Interviewer: The target is an Ada DNA repair metal-binding domain-containing protein from Hyphomicrobiales: MSKSPANLHRALDEAACWQAVQTRDKTADGQFWYGVRTTGVFCRPHCPSRPARRENVTFHATRAEAIEAGYRPCKRCKPDDERR

The starting antibody Fv, numbered sequentially along each chain, is: VH: QVQLPESGPRLVKPSETLSLTCSVSGESINTVRKYWTWIRQHPGKGLEWIGNIAVSGNAVYSPSLKTRLTISIDTSKNQFYLRLNSATAADTAVYYCARETWNYGSGSTYWDTLDVWGQGTTVTVSS VL: DIVMTQSPLSLPVTPGEPASISCRSSQSLQDSDGNSYLDWYLQKPGQSPQLLIYLASNRASGVPDRFSGSGSGTYFTLKISRVEAEDVGVYYCMQNLELPYTFGQGTKVEIK

A model of the two together, with the target as the first chain:
Amino acid sequence: MSKSPANLHRALDEAACWQAVQTRDKTADGQFWYGVRTTGVFCRPHCPSRPARRENVTFHATRAEAIEAGYRPCKRCKPDDERR
Amino acid sequence: QVQLPESGPRLVKPSETLSLTCSVSGESINTVRKYWTWIRQHPGKGLEWIGNIAVSGNAVYSPSLKTRLTISIDTSKNQFYLRLNSATAADTAVYYCARETWNYGSGSTYWDTLDVWGQGTTVTVSS
Amino acid sequence: DIVMTQSPLSLPVTPGEPASISCRSSQSLQDSDGNSYLDWYLQKPGQSPQLLIYLASNRASGVPDRFSGSGSGTYFTLKISRVEAEDVGVYYCMQNLELPYTFGQGTKVEIK
């Protein structure tokens, strides 16, 4: 039990996160990431890729949390690149 | 050295379930940045990626197969599995398991490679 | 799905001769940094596929320098500068920009 991040991501306001994804809100960048079950990637809130259905989306407070859940970085929005 | 032998019945009747096992040896399947992958090779049609699974249990499937396909993982046995329901002659192929490795390079370059492949097992769907 | 189209599908060669295989994708495989997510695999007779080239132009470990990859976006080329007898087999391009990963039809290289 060396991990505490799982408890942190349950604190995310998922409705607000989903609204940011639907509107591709750049101001949410760095505040959360979202995973897409059908593609196996995690993305920035404003990712230009085709919209996912809500049922296939998970929200993550950190990139490490998304990676532990089995998602890999999206090659289009490069959510693992803080210095772009 | 990592090996990925495939096993399971070589003959499957139409409408039955095609079930295969990939036994991972030489490393633990319980590893981040690895995706445990099934690929098949049809006679005369070449290679088709059909799905993968991360150690978390998150599986991604080819859209053409996802209604019939289940991939699962058992870290205690160091194995992952393929189940394809309602088999037809079109499912006749050589089935490979493969390790997909997530790599990082300089400048935040990220890429995946299918860097270890099993020997392949031929599955025939026929009466 | 991204469709990958190879040409030619059959390539008879003489040892010592150069060989060239092309691969086209139905959409760009390039990211905003200029990386193209295109790999090349060789399947020798009776063997499983093995990785030759990743990210369009990088040779995998242990691959001889007579193999080179080039191209970007939607058009890619694999070249063998001097074909050896051990280079026979089927060559596949594969895009891994997005799932499902998709392969070209394969190019069978054989000694004529």
């Amino acid at each position: 039990m060396s991990k505490s991040p799982a408890n942190l991501h349950r604190a995310l306001d998922e409705a607000a996160c989903w609204q940011a994804v639907q509107t591709r809100d750049k101001t949410a960048d760095g505040q959360f990431w979202y995973g897409v079950r059908t593609t196996g990637v995690f993305c920035r809130p404003h990712c230009p890729s085709r919209p996912a259905r809500r049922e296939n989306v998970t929200f993550h407070a950190t990139r490490a949390e998304a990676i532990e859940a089995g998602y890999r970085p999206c090659k289009r929005c490069k959510p693992d690149d803080e210095r772009r | 050295q990592v090996q990925l032998p495939e096993s399971g019945p070589r003959l499957v009747k139409p409408s039955e379930t095609l079930s295969l096992t990939c036994s991972v040896s030489g490393e633990s399947i319980n590893t981040v940045r690895k995706y445990w992958t099934w690929i098949r090779q049809h006679p005369g049609k070449g290679l088709e990626w059909i799905g993968n699974i991360a150690v978390s249990g998150n599986a991604v499937y080819s859209p053409s197969l996802k209604t019939r396909l289940t991939i699962s993982i058992d870290t205690s046995k160091n194995q992952f599995y393929l189940r394809l329901n309602s088999a037809t002659a079109a499912d006749t192929a050589v089935y490979y398991c493969a390790r997909e490795t997530w790599n990082y390079g300089s400048g935040s370059t990220y890429w995946d490679t299918l860097d270890v492949w099993g020997q392949g097992t031929t599955v025939t769907v026929s009466s | 799905d991204i469709v990958m189209t190879q040409s030619p599908l059959s390539l008879p060669v003489t040892p010592g001769e150069p060989a060239s295989i092309s691969c086209r994708s139905s959409q760009s495989l390039q990211d905003s940094d200029g990386n193209s997510y295109l790999d090349w695999y060789l399947q020798k007779p009776g063997q499983s596929p093995q990785l030759l080239i990743y990210l369009a132009s990088n040779r995998a470990s242990g691959v001889p320098d007579r193999f080179s990859g080039s191209g970007s976006g939607t058009y890619f080329t694999l070249k063998i500068s001097r074909v050896e007898a051990e280079d026979v087999g089927v060559y596949y391009c594969m895009q891994n920009l997005e799932l499902p990963y998709t392969f070209g039809q394969g190019t069978k290289v054989e000694i004529k």

Designer: Every structure and binding outcome here is a prediction from modeled complexes, not a measurement.

Interviewer: The first step combines heavy-chain V60N, S108L and D112H. V60 rests against target T39, S108 hydrogen-bonds to target D81, and D112 forms salt bridges with target R72 and K75. What is the binding consequence?

Designer: Greatly reduced predicted binding, with no reliable placement on the target. Removing the negative charge beside two basic residues is a plausible cause, but the three changes can't be separated. The starting design stays the reference.

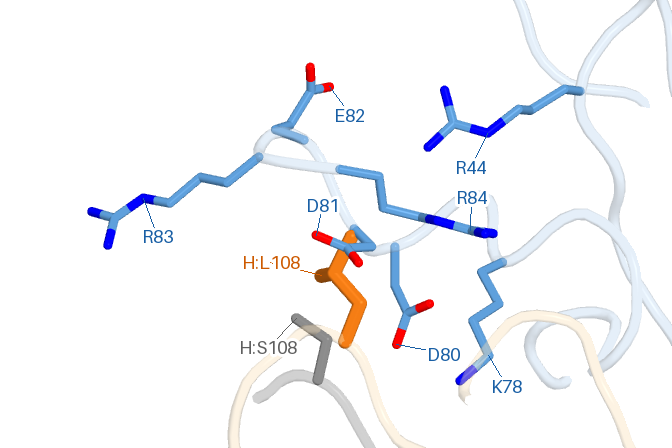
Heavy-chain S108L, overlaid on the earlier pose near target D80 and D81, with the old side chain gray, the new orange and the target blue. The close-ups each come from a single predicted structure, whose polar contacts are dashed; the text goes by what most predictions agree on, which may be fewer bonds.

Interviewer: Light-chain N58, in CDR-L2, has no consistent target contact. Does N58S damage the interface?

Designer: No, binding is expected to hold. Serine doesn't engage the target either, so the reference stays.

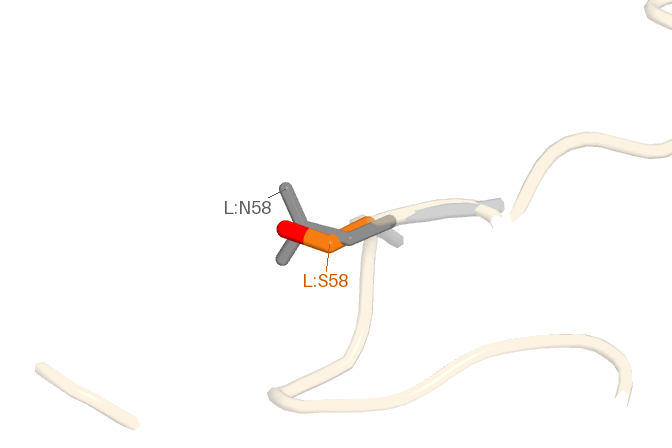
Light-chain N58S, with no target residue close enough to draw.

Interviewer: Is heavy-chain V60F, replacing the CDR-H2 valine against target T39, worth synthesizing for tighter binding?

Designer: Probably not; predicted binding looks unchanged. The ring reaches target R37, G40, G70 and Y71, while heavy-chain A54 loses target G70. The bulk seems tolerated without net benefit, and valine stays.

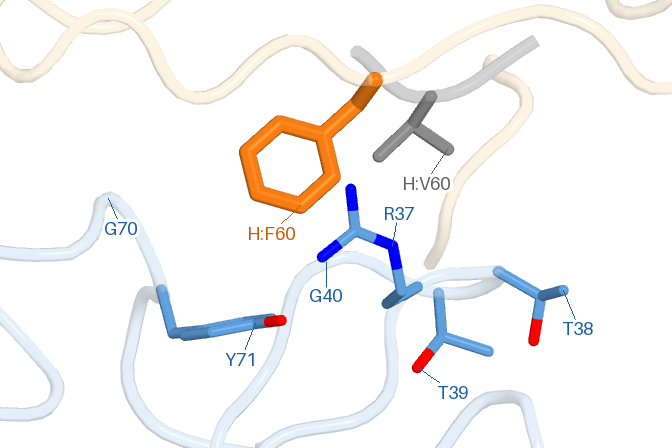
Heavy-chain V60F beside target R37, T39, G40, G70 and Y71.

Interviewer: Heavy-chain Y110, in CDR-H3, lies against target P73 and K75. What's the verdict on Y110L?

Designer: Favorable: modeled binding improves, making this the reference. Leucine keeps both contacts, while heavy-chain Y35 gains a hydrogen bond to target R72's backbone and heavy-chain W102 settles against that arginine. The smaller side chain may let its neighbors fit more closely.

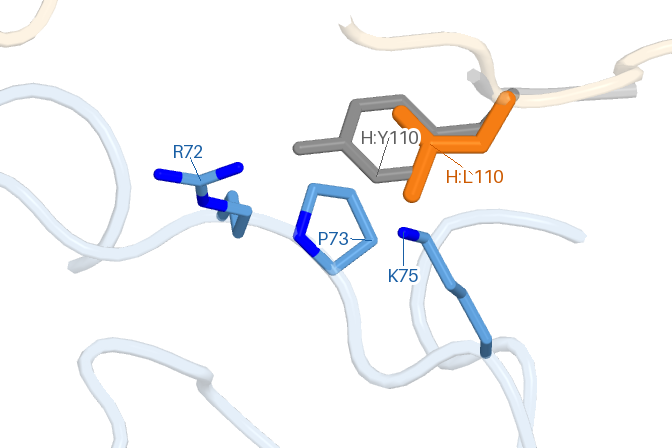
Heavy-chain Y110L with target R72, P73 and K75.

Interviewer: Heavy-chain Y35, in CDR-H1, now touches target G70 and R72 and hydrogen-bonds to both backbones. Is Y35S worse than the reference?

Designer: Yes, it is predicted to be worse. Serine makes no lasting contact, and heavy-chain W102 slips off target I67 and P73. Serine has a hydroxyl too, but presumably lacks the reach and packing surface of tyrosine, which stays.

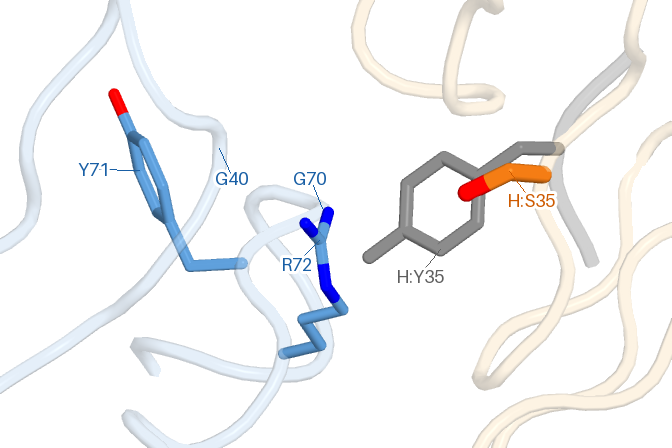
Heavy-chain Y35S near target G70, Y71 and R72.

Interviewer: Light-chain E98, in CDR-L3, forms a salt bridge with target R76. Is E98W a stronger binder?

Designer: No, it is predicted to be weaker and is dropped. Tryptophan only grazes R76, and heavy-chain Y104 loses its hydrogen bond to target D80. A glancing ring apparently can't replace the charge pairing.

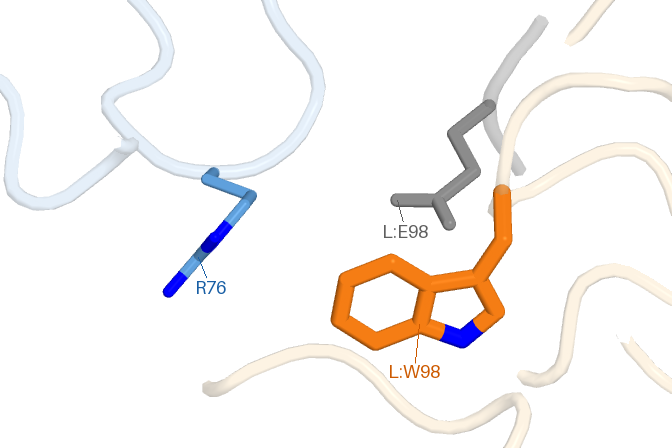
Light-chain E98W beside target R76.

Interviewer: Heavy-chain D112, in CDR-H3, pairs with target R72 and K75. What does D112T do to binding?

Designer: It sharply reduces predicted binding, leaving no trustworthy model of the complex. Neutral threonine can't form either salt bridge, which suggests the aspartate anchors the interface. Its loss could also account for the first step. D112 stays.

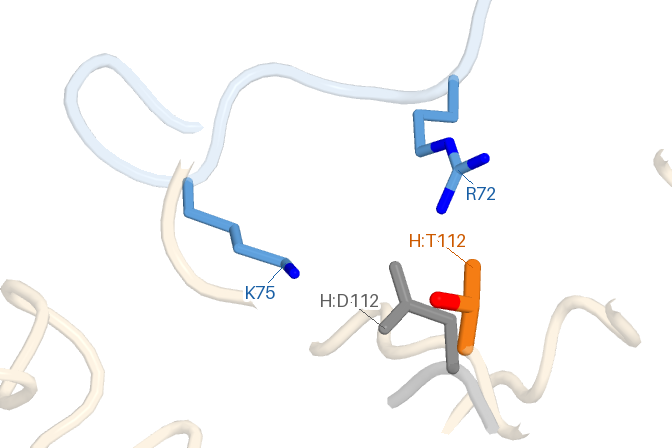
Heavy-chain D112T, overlaid on the earlier pose, with target R72 and K75.

Interviewer: Light-chain D31, in CDR-L1, sits against target K78 in a salt bridge. Does D31N harm the interface?

Designer: Yes, predicted binding suffers badly. Asparagine hydrogen-bonds to target K75's backbone instead, and heavy-chain Y35 loses its bonds to target G70 and R72. Since the two side chains are nearly the same shape, the charge is probably what matters. We keep aspartate.

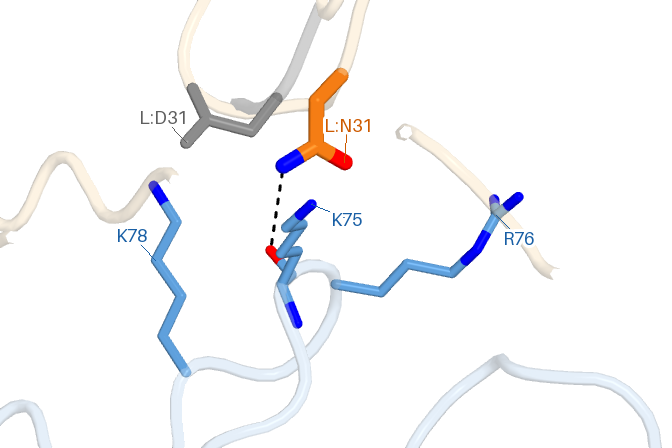
Light-chain D31N with target K75, R76 and K78.

Interviewer: Heavy-chain N58, in CDR-H2, only brushes target R37, G40 and Y71. Is N58L worth making?

Designer: Yes, it is predicted to bind better, and it becomes the reference. Leucine nestles against target R37, G70 and Y71, and light-chain L97 gains contact with target R76. The aromatic ring and the arginine's carbon stem plausibly suit a nonpolar partner better than an amide.

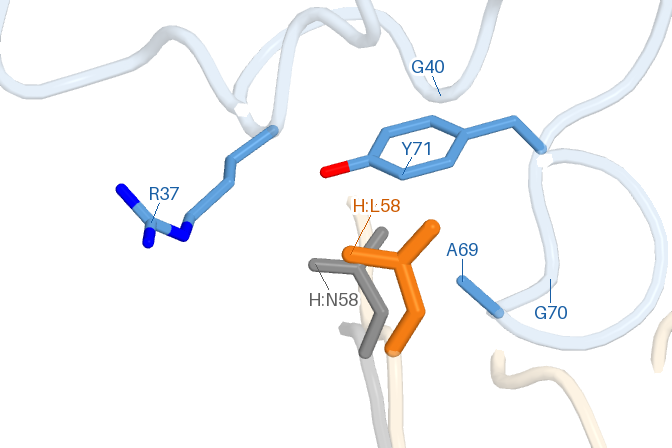
Heavy-chain N58L among target R37, G40, G70 and Y71.

Interviewer: Heavy-chain S56 hydrogen-bonds to target A69's backbone, heavy-chain V60 touches target T39, and light-chain S32 hydrogen-bonds to target R84. What's the verdict on S56T, V60E and S32G together?

Designer: Very unfavorable: predicted binding is far weaker, and no convincing arrangement emerges. Threonine adds a branch, glutamate puts charge at a packing position, and glycine removes a hydroxyl. Any of these could be responsible, and none is kept.

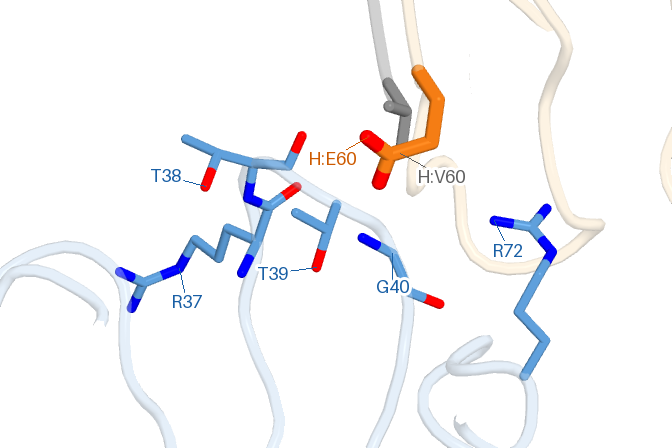
Heavy-chain V60E near target R37, T39 and R72.

Interviewer: Take heavy-chain S56 alone, in CDR-H2, resting on target A69 with that backbone bond. Is S56E worse than the reference?

Designer: Yes, the prediction is worse, so it is set aside. Glutamate touches target A69 and G70 without the hydrogen bond, and heavy-chain L58 loses target R37. A long carboxylate seems a poor substitute for a short hydroxyl.

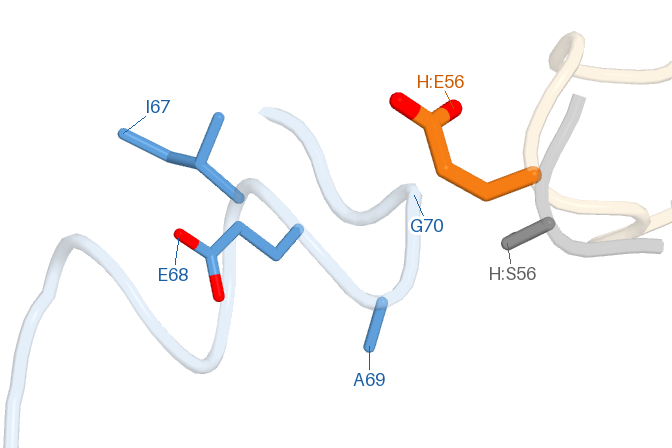
Heavy-chain S56E with target E68, A69 and G70.

Interviewer: Is heavy-chain S56V, replacing that same serine, stronger than the reference?

Designer: No, expected binding is weaker. Valine still touches target A69, but its side chain can't hydrogen-bond, and heavy-chain L58 again leaves target R37. Two quite different replacements lose the same bond, suggesting that the hydroxyl matters. Serine stays.

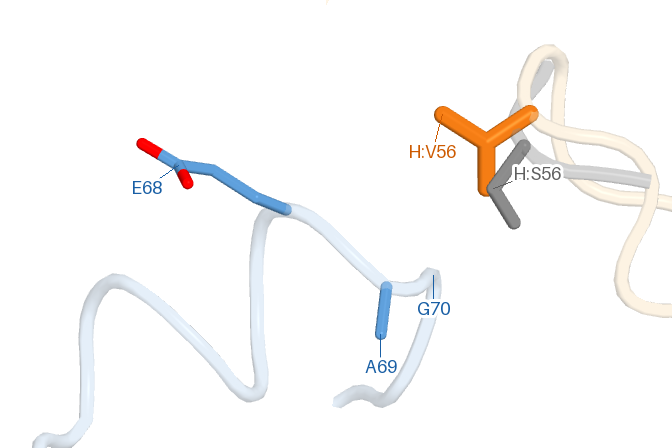
Heavy-chain S56V with target E68, A69 and G70.

Interviewer: Light-chain N35, in CDR-L1, just grazes target K78. What follows from N35Y?

Designer: Essentially unaltered predicted binding. Tyrosine finds no stable partner, and light-chain L97 merely trades target R76 for K75. The position looks peripheral, and the reference stands.

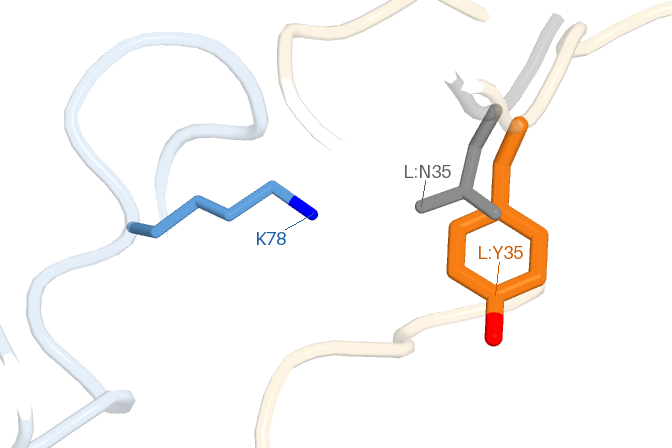
Light-chain N35Y near target K78.

Interviewer: Now heavy-chain V55H, Y104T and L110Y. In the reference, V55 and Y104 have no regular target contact, and L110 touches target P73. Does this combination damage the interface?

Designer: No, it is expected to benefit binding, and it becomes the reference. H55, in CDR-H2, lies against target E68 and hydrogen-bonds to its side chain and backbone. Nearby, heavy-chain V32 and R33 gain contact with target I67. T104 stays unengaged, while the restored Y110 covers target R72, P73 and K75.

The new grip on this helix is an appealing explanation, since histidine offers polar bonds that valine can't. But no change is isolated, and leucine was earlier favored at position 110, so the credit belongs to the set.

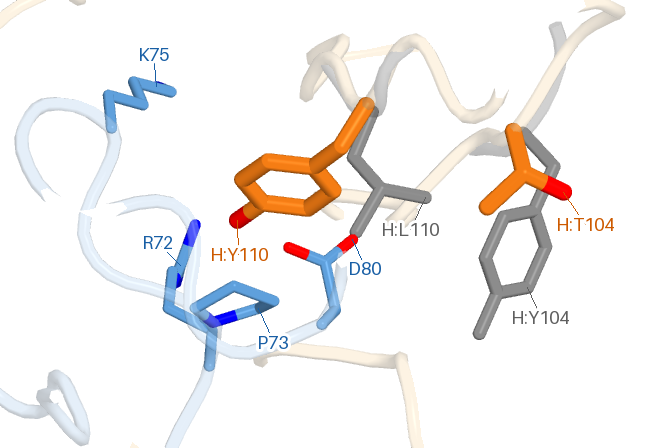
Heavy-chain L110Y and Y104T with target R72, P73, K75 and D80.

Interviewer: Heavy-chain L58 contacts target R37, G70 and Y71, heavy-chain S108 skims target D80 and D81, and light-chain L97 skims target K75. Are L58F, S108V and L97Y together worth synthesizing?

Designer: Probably not; modeled binding is about the same. F58 adds target G40, Y97 leans on target K75 and R76, and V108 has no firm contact. Meanwhile heavy-chain H55 loses its packing and side-chain bond with target E68. Gains and losses may cancel, and the reference stays.

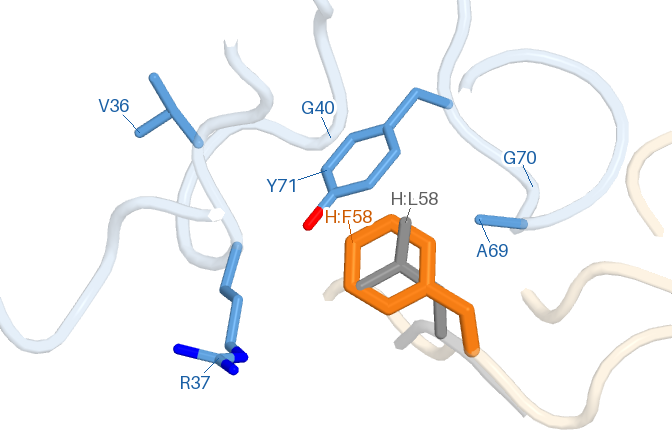
Heavy-chain L58F with target R37, G40, G70 and Y71.

Interviewer: Which design comes out best?

Designer: The one carrying heavy-chain V55H, N58L and Y104T, predicted to bind far better than the start: VH: QVQLPESGPRLVKPSETLSLTCSVSGESINTVRKYWTWIRQHPGKGLEWIGNIAHSGLAVYSPSLKTRLTISIDTSKNQFYLRLNSATAADTAVYYCARETWNTGSGSTYWDTLDVWGQGTTVTVSS VL: DIVMTQSPLSLPVTPGEPASISCRSSQSLQDSDGNSYLDWYLQKPGQSPQLLIYLASNRASGVPDRFSGSGSGTYFTLKISRVEAEDVGVYYCMQNLELPYTFGQGTKVEIK

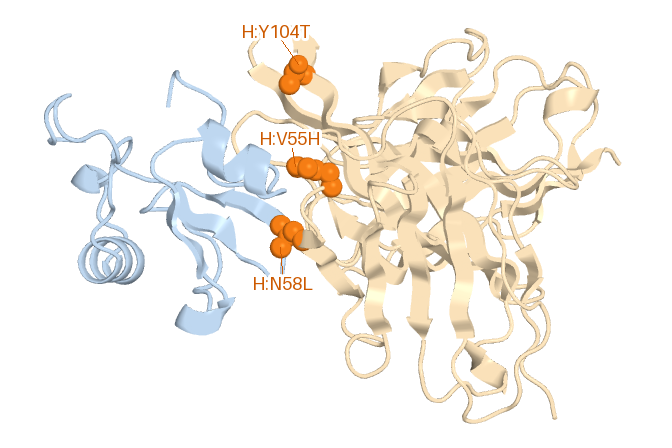
The whole final complex, target pale blue and binder pale orange, with side chains that differ from the start as orange spheres.

Interviewer: What does this target want from a binder?

Designer: The predictions favor acidic side chains facing its basic loop: heavy-chain D112 for target R72 and K75, light-chain D31 for target K78 and, less decisively, light-chain E98 for target R76. Heavy-chain E100 also pairs with target R72, though it is never varied.

Along target residues 67 to 73, they favor heavy-chain Y35 for reach and backbone bonding, a small hydroxyl at heavy-chain 56, and leucine at heavy-chain 58. Heavy-chain H55 against target E68 is promising, though supported only in combination. Heavy-chain 110 takes leucine or tyrosine over target P73, depending on context.

Avoid neutralizing the anchoring aspartates, shortening heavy-chain Y35 or giving up heavy-chain S56's hydrogen bond. Extra aromatic bulk at heavy-chain 60 or light-chain 35 brings no predicted gain.